# Tuning a minibinder against an aspartate/glutamate racemase family protein

The target is an aspartate/glutamate racemase family protein from uncultured Oscillibacter sp.

Target sequence: MKKLALIHTVRPGYLRFAGEIAAALPNISITNTLDEFLAKEAVEQGVSPHLRNRFFMTAALAESTGADLIVCTCTSMIPLMDSVCPFLRVPMILIDDEMHRRAPFLGNRVTIFATAESALAPTLQKYRESALQQDAGERQTATLACPEANSYMRAGNMEEHDRLVLKAAEKIRDTDLVILAQYSITHLAERIKAICGCEVIGSGTYCIQEIARILDEPIQSKKM

Starting binder sequence: MRRRSAFDRRLRSLYDAFQSNPDSSMDEEQRREIEELFEAAIRRRGGSDPTARDLRSIRRAIDGMGARDRYILFQFVDLIRNYRRRRR

In silico complex, binder last:
Amino acid sequence: MKKLALIHTVRPGYLRFAGEIAAALPNISITNTLDEFLAKEAVEQGVSPHLRNRFFMTAALAESTGADLIVCTCTSMIPLMDSVCPFLRVPMILIDDEMHRRAPFLGNRVTIFATAESALAPTLQKYRESALQQDAGERQTATLACPEANSYMRAGNMEEHDRLVLKAAEKIRDTDLVILAQYSITHLAERIKAICGCEVIGSGTYCIQEIARILDEPIQSKKM
Amino acid sequence: MRRRSAFDRRLRSLYDAFQSNPDSSMDEEQRREIEELFEAAIRRRGGSDPTARDLRSIRRAIDGMGARDRYILFQFVDLIRNYRRRRR
């Protein structure tokens, strides 16, 4: 049985993603490692040797479960991946890797939407690098932050979080693709699409496709 | 120089930690290659970044290392790169 280890840094939504994977890939085993300090330090201190060392240790703990693949669900860890991954014995990917391979071909006027400002710059940079690497060139890009919503999420008030995210979505203009830079807002994707009138993508579905490909496991349909 | 002395102490400490841990399935040739990387860095006082050859030696040995040794090597590479950036 193939083993998948997930690394999370926030509580909202992480078991939902594990559940979505389990439904789509019923023949793999999943473990979850939550290290809330990673997100806290990334927001408060940014990238540092201390954060880099801690991320390596968390990744090594995930590896120690016997995992065949590690997925990090926190996009604030984007800047740390190249320094950590070479020292692991198993592959580690970010939840948004596959989404960014597809995104340059889904729209030319892109808004990167997050509640945490710390996720915006790394996600925008990753999007631009993917577009350049695939010879798509630069695109019209905008960012949208909703930090008050992030504060409510961290306080455990998801009702107010969701309300503020949807209200912020009303500000999206001149956009044909919205990239949701955090898994924690992807449950709102259809409602955001209804508000802004354009394509809205999140990382989860694409990540499940990538997991299936790497582990050589078929994706199950959830029909019925 | 306080910063250079601290660098030398950390480098030596990482090498001592690597040498004291027999918990690996790394063969003796791979272990010797890694030890040469530490010894060269100590002689040069970390004056150069790890080369492509150095990184290939680390890569070949990774599968035979436990997490502790891999953390020591991770810190070793990070220490060299950060020291080089500051000295210009």
């Amino acid at each position: 049985m193939k083993k998948l280890a997930l690394i999370h840094t926030v509580r909202p939504g992480y078991l939902r993603f594990a559940g979505e994977i389990a439904a789509a890939l019923p023949n793999i085993s999943i473990t979850n490692t939550l290290d809330e300090f990673l997100a806290k330090e990334a927001v408060e201190q940014g990238v540092s040797p201390h954060l880099r060392n801690r991320f390596f240790m968390t990744a090594a703990l995930a590896e120690s479960t016997g995992a065949d693949l590690i997925v990090c669900t926190c996009t604030s860890m984007i800047p740390l991946m190249d320094s950590v991954c070479p020292f692991l014995r198993v592959p580690m990917i970010l939840i948004d890797d596959e989404m960014h391979r597809r995104a340059p071909f889904l729209g030319n006027r892109v808004t990167i939407f997050a509640t945490a400002e710390s996720a915006l710059a790394p996600t925008l940079q990753k999007y631009r690098e993917s577009a350049l690497q695939q010879d798509a060139g630069e695109r019209q890009t905008a960012t949208l932050a909703c930090p008050e919503a992030n504060s409510y999420m961290r306080a455990g008030n998801m009702e107010e979080h969701d309300r503020l995210v949807l209200k912020a979505a009303e500000k999206i203009r001149d956009t044909d693709l919205v990239i949701l830079a955090q898994y924690s807002i992807t449950h709102l994707a259809e409602r955001i699409k209804a508000i802004c009138g354009c394509e809205v993508i999140g990382s989860g579905t694409y990540c499940i496709q990538e997991i299936a490909r790497i582990l050589d496991e078929p994706i199950q349909s959830k029909k019925m | 120089m306080r910063r250079r002395s601290a660098f030398d102490r950390r480098l030596r400490s990482l090498y001592d930690a690597f040498q004291s841990n027999p918990d690996s399935s790394m063969d003796e040739e791979q272990r010797r290659e890694i030890e040469e990387l530490f010894e060269a860095a100590i002689r040069r006082r970390g004056g150069s970044d790890p080369t492509a050859r150095d990184l290939r030696s680390i890569r070949r040995a990774i599968d035979g290392m436990g997490a502790r040794d891999r953390y020591i090597l991770f810190q070793f590479v990070d220490l060299i790169r950060n020291y080089r950036r500051r000295r210009r």

All structures and outcomes here come from computed predictions, not from measurements.

## Aspartate in place of Phe74

Is predicted binding worse or better with aspartate in place of the binder's Phe74? Worse. From helix 4, the phenylalanine nestles among the target's Arg52, Asn53, Phe56, Ser83, Val84 and Phe87. With aspartate, the binder cannot be placed reliably, probably because a small, charged group suits this partly aromatic patch poorly.

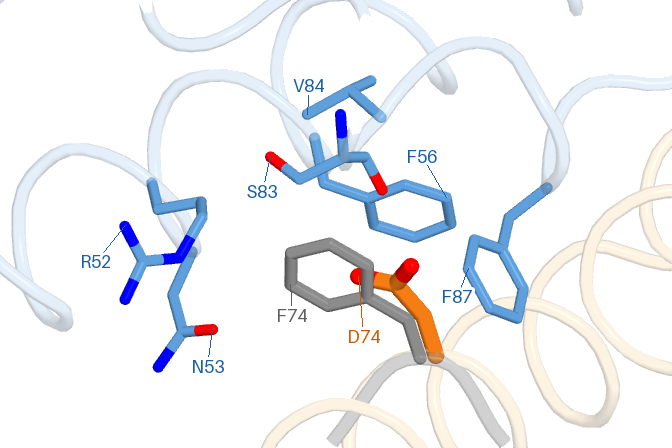
Aspartate (orange) in place of Phe74 (gray), overlaid on the earlier pose, with target Arg52, Asn53, Phe56, Ser83, Val84 and Phe87 in blue. Dashes in these pictures mark polar contacts in a single prediction; the text goes by what most predictions agree on, which may be fewer bonds.

## Aspartate in place of Tyr71, phenylalanine in place of Val77

Are aspartate in place of Tyr71 and phenylalanine in place of Val77 together favourable or unfavourable for modelled binding? Favourable, and this design becomes the parent sequence. Tyr71 lies against the target's Asn53, Phe56 and Met57, whereas aspartate forms a salt bridge with target Arg52. Position 77 still meets target Phe87, now with a larger, aromatic side chain.

The pose also shifts: binder Arg59 gains hydrogen bonds to target Leu88 and Arg89, and binder Ile62 reaches target Phe56, while binder Asp63 and Arg70 lose polar contacts. Neither mutation can be credited alone.

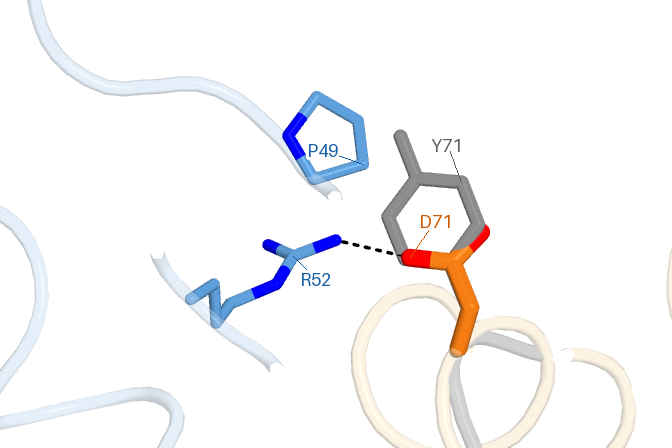
Aspartate in place of Tyr71 near target Pro49 and Arg52, with the old binder overlaid on the new pose.

## Phenylalanine in place of Ala61

Would phenylalanine in place of Ala61 improve our hit? Yes, it is a predicted improvement, and it is carried forward. Neither side chain at this helix 3 position steadily touches the target, so direct contacts do not explain the gain. Elsewhere, binder Arg59, Asp63 and Ala67 gain contacts with target Phe87, Phe56 and Asn53, respectively, suggesting an indirect effect.

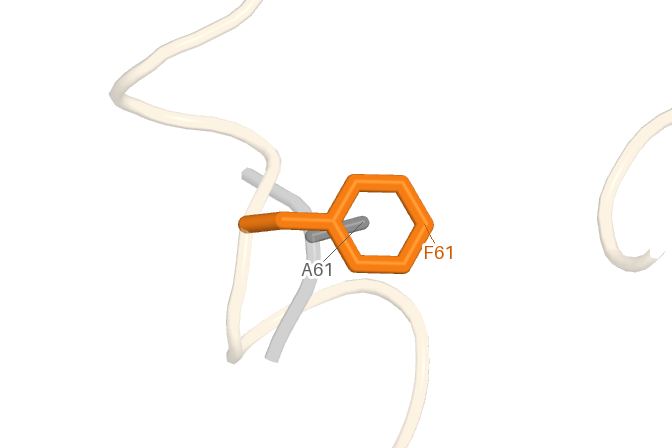
Phenylalanine in place of Ala61, with no target residue near enough to draw.

## Leucine in place of Arg81

What does leucine in place of Arg81 do to predicted binding? It impairs it severely. This helix 4 arginine rests against target Asp82 and hydrogen-bonds to its backbone. Leucine's side chain cannot donate that bond, which may be why no dependable pose emerges.

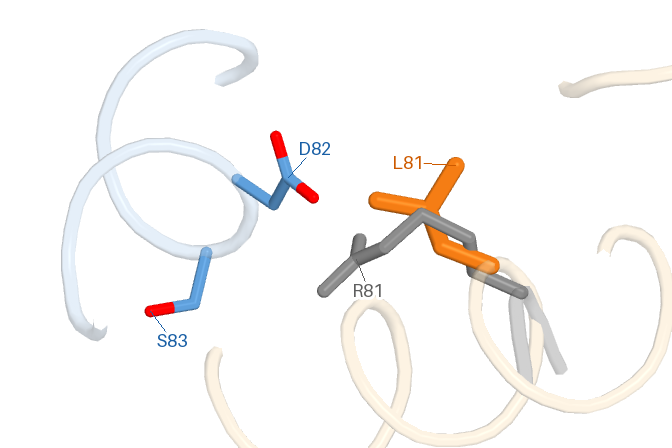
Leucine in place of Arg81, beside target Asp82 and Ser83.

## Lysine in place of Arg70, asparagine in place of Phe74

Does the design with lysine in place of Arg70 and asparagine in place of Phe74 improve on the parent sequence? No, it is predicted to be a large step backward. In the parent sequence, Arg70 hydrogen-bonds to target Asn53 and lies along target Phe56 and Met57, while Phe74 touches the target's Phe56 and Phe87 rings. The new design has no trustworthy pose. Losing the aromatic side chain is a plausible cause, but the shorter lysine may contribute.

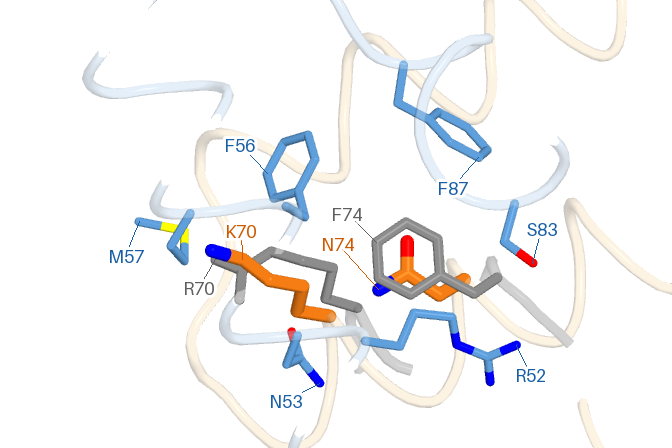
Lysine in place of Arg70 and asparagine in place of Phe74, overlaid on the earlier pose, with target Arg52, Asn53, Phe56, Met57, Ser83 and Phe87.

## Glycine in place of Ala67

Is computed binding worse or better with glycine in place of Ala67? Far worse. This helix 4 alanine hydrogen-bonds through its backbone to target Asn53. Glycine could make the same bond, yet the binder's placement becomes uncertain, perhaps because the added flexibility loosens the helix.

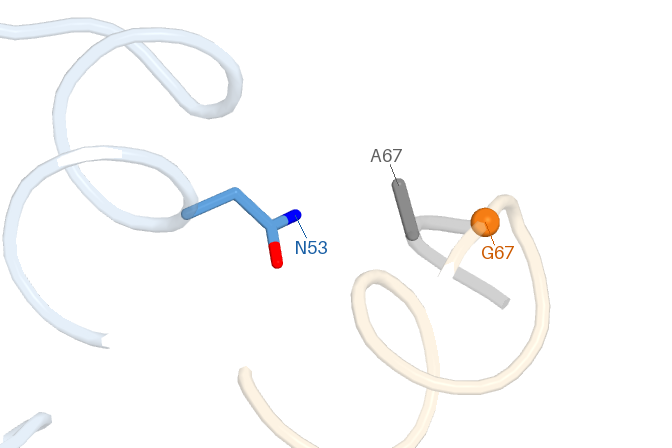
Glycine in place of Ala67, overlaid on the earlier pose beside target Asn53.

## Aspartate in place of Leu55

Is aspartate in place of Leu55 favourable or unfavourable for predicted binding? Strongly unfavourable. From helix 3, leucine presses against target Phe87, whereas aspartate only grazes target Pro86 and Leu88. Binder Arg59 also loses its hydrogen bonds to target Pro86, Leu88 and Arg89. New salt bridges to target Glu63 and Arg89 apparently cannot compensate.

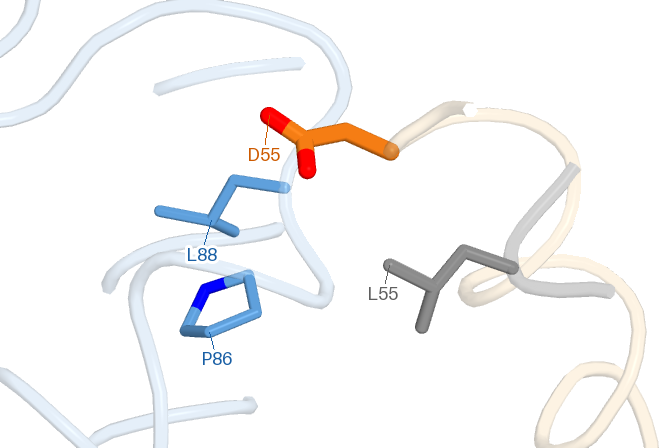
Aspartate in place of Leu55 near target Pro86 and Leu88, with the old binder overlaid on the new pose.

## Asparagine in place of Arg81, serine in place of Arg85

Would asparagine in place of Arg81 and serine in place of Arg85 improve our hit? No, the prediction is a setback. Both arginines engage target Asp82, the first through a hydrogen bond to its backbone and the second through a salt bridge. Neither replacement keeps a steady contact, probably because both are short and uncharged.

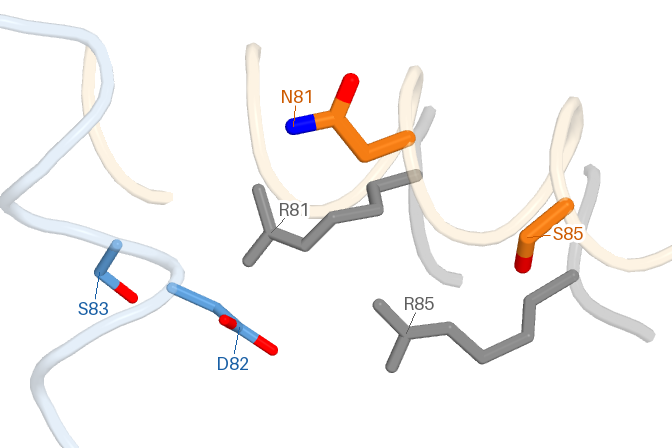
Asparagine in place of Arg81 and serine in place of Arg85, with target Asp82 and Ser83.

## Histidine in place of Arg81

How does histidine in place of Arg81 affect modelled binding? It impairs it. This position's contact with target Asp82 disappears. Histidine can donate a hydrogen bond, but it seems to lack arginine's reach.

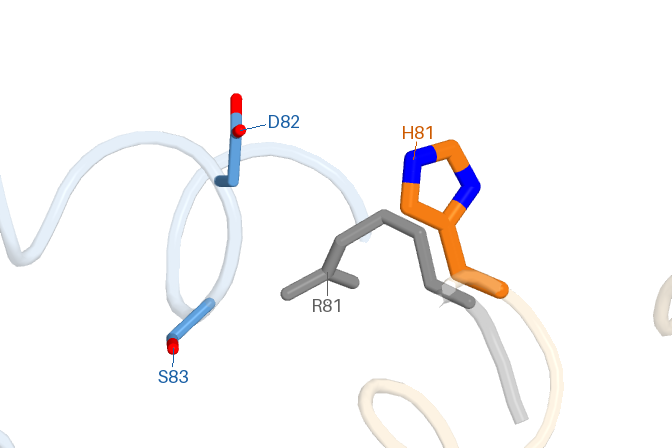
Histidine in place of Arg81, near target Asp82 and Ser83.

## Leucine in place of Asp78

Is leucine in place of Asp78 an improvement over the parent sequence? No, it is a predicted step backward. The helix 4 aspartate forms a salt bridge with target Arg52 and a hydrogen bond with target Ser83. Leucine merely rests against target Asp82 and Ser83, and binder Arg81 loses its hydrogen bond too. Polar pairing appears to matter more here than added packing.

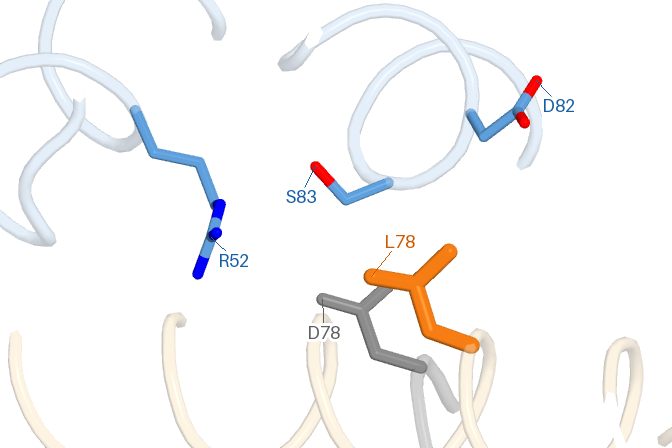
Leucine in place of Asp78, with target Arg52, Asp82 and Ser83.

## Aspartate in place of Gln75

Is binding expected to be worse or better with aspartate in place of Gln75? Better, and the mutation joins the parent sequence. Glutamine only brushes target Arg52, while aspartate forms a salt bridge with it, probably reinforcing the attraction from binder Asp71 and Asp78 on the same helix. Asp71 also gains hydrogen bonds to target Arg52 and Asn53.

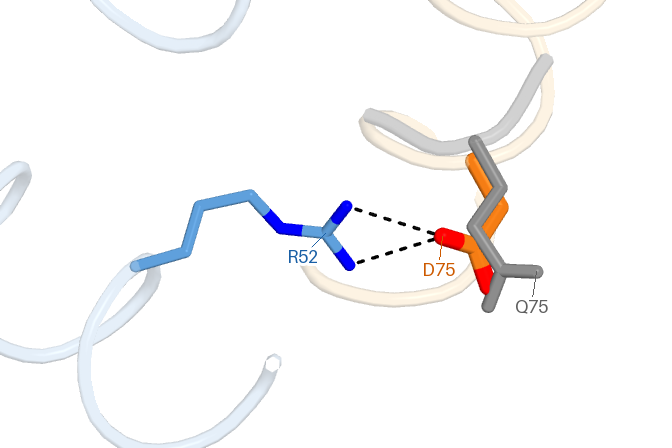
Aspartate in place of Gln75, beside target Arg52.

## Glycine in place of Ala67, with Asp75 present

In this updated parent sequence, is glycine in place of Ala67 favourable or unfavourable for predicted binding? Strongly unfavourable again. Alanine's backbone bonds to target Asn53, and with glycine no reliable pose is found. The added salt bridge does not seem to offset the mutation.

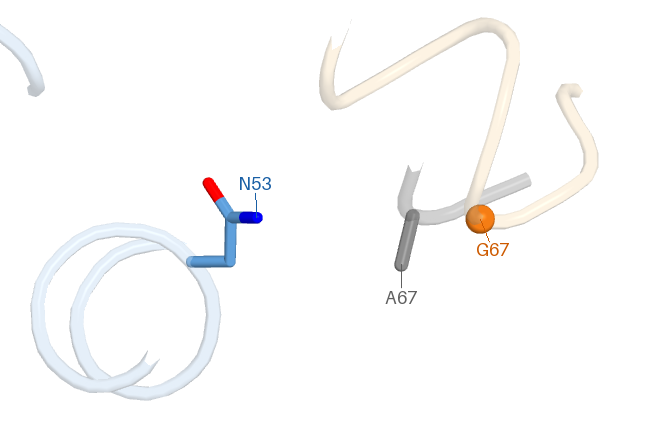
Glycine in place of Ala67, near target Asn53.

## Valine in place of Leu55, leucine in place of Arg81

Would switching to valine in place of Leu55 and leucine in place of Arg81 improve our hit? No, it is computed to be a major setback. Valine preserves the contacts with target Pro86 and Phe87, but position 81 lets go of target Asp82. That loss is the likelier cause, since leucine there already fares badly alone; valine's own effect is unknown.

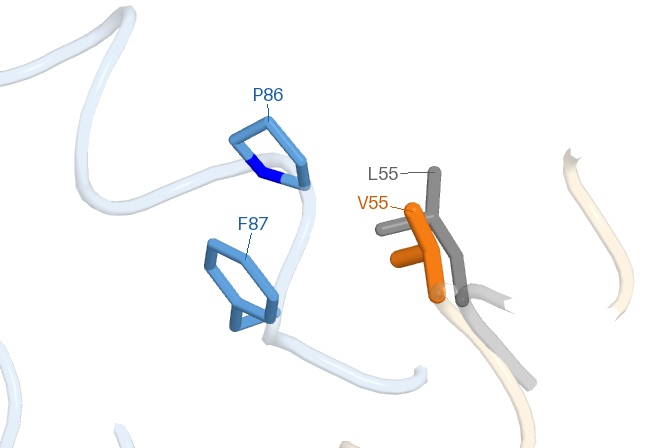
Valine in place of Leu55, with target Pro86 and Phe87.

## Serine in place of Phe74

What does serine in place of Phe74 do to modelled binding? It impairs it greatly. The ring sits against target Arg52, Phe56 and Phe87, and without it the pose is uncertain. Like aspartate and asparagine, serine is probably too small and polar to fill this space.

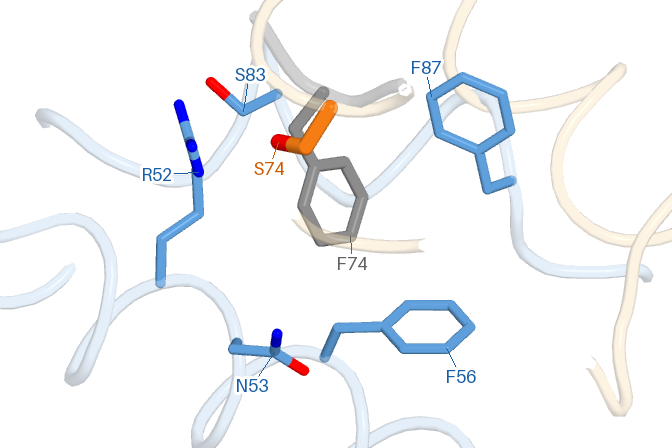
Serine in place of Phe74, overlaid on the earlier pose, with target Arg52, Asn53, Phe56, Ser83 and Phe87.

## Glutamate in place of Arg43

Is glutamate in place of Arg43 an improvement over the parent sequence? No, predicted binding is about on par, and the mutation is not kept. Neither residue at this helix 2 position has a lasting target contact, which likely explains why reversing the charge matters little.

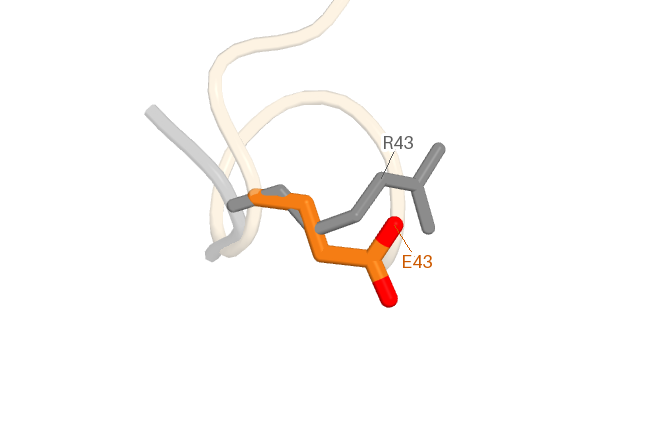
Glutamate in place of Arg43, with no target residue near enough to draw.

## What this target wants from a binder

The best design carries phenylalanine in place of Ala61 and Val77, and aspartate in place of Tyr71 and Gln75. It is predicted to bind far better than the start, with a confidently modelled interface.

Final binder sequence: MRRRSAFDRRLRSLYDAFQSNPDSSMDEEQRREIEELFEAAIRRRGGSDPTARDLRSIRRFIDGMGARDRDILFDFFDLIRNYRRRRR

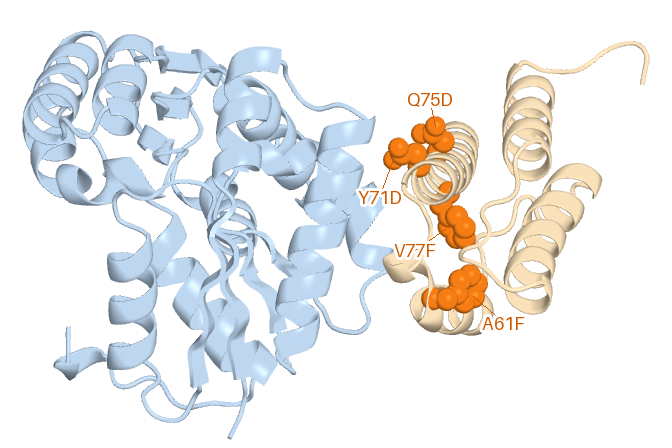
The final complex, with the target pale blue, the binder pale orange and the mutated side chains as orange spheres.

The predictions favour hydrophobic cover for the target's Phe56 and Phe87, supplied by binder Leu55, Ile58, Ile62, Phe77 and notably the ring of Phe74. Beside it, they favour acids at binder positions 71, 75 and 78 around target Arg52, and long, basic side chains at 81 and 85 reaching target Asp82. Binder Arg59, Ala67 and Arg70 add hydrogen bonds, and Phe61 seems to help indirectly.

The predictions argue against small polar residues at binder position 74, aspartate at 55, glycine at 67, leucine at 78 and shorter replacements for Arg81.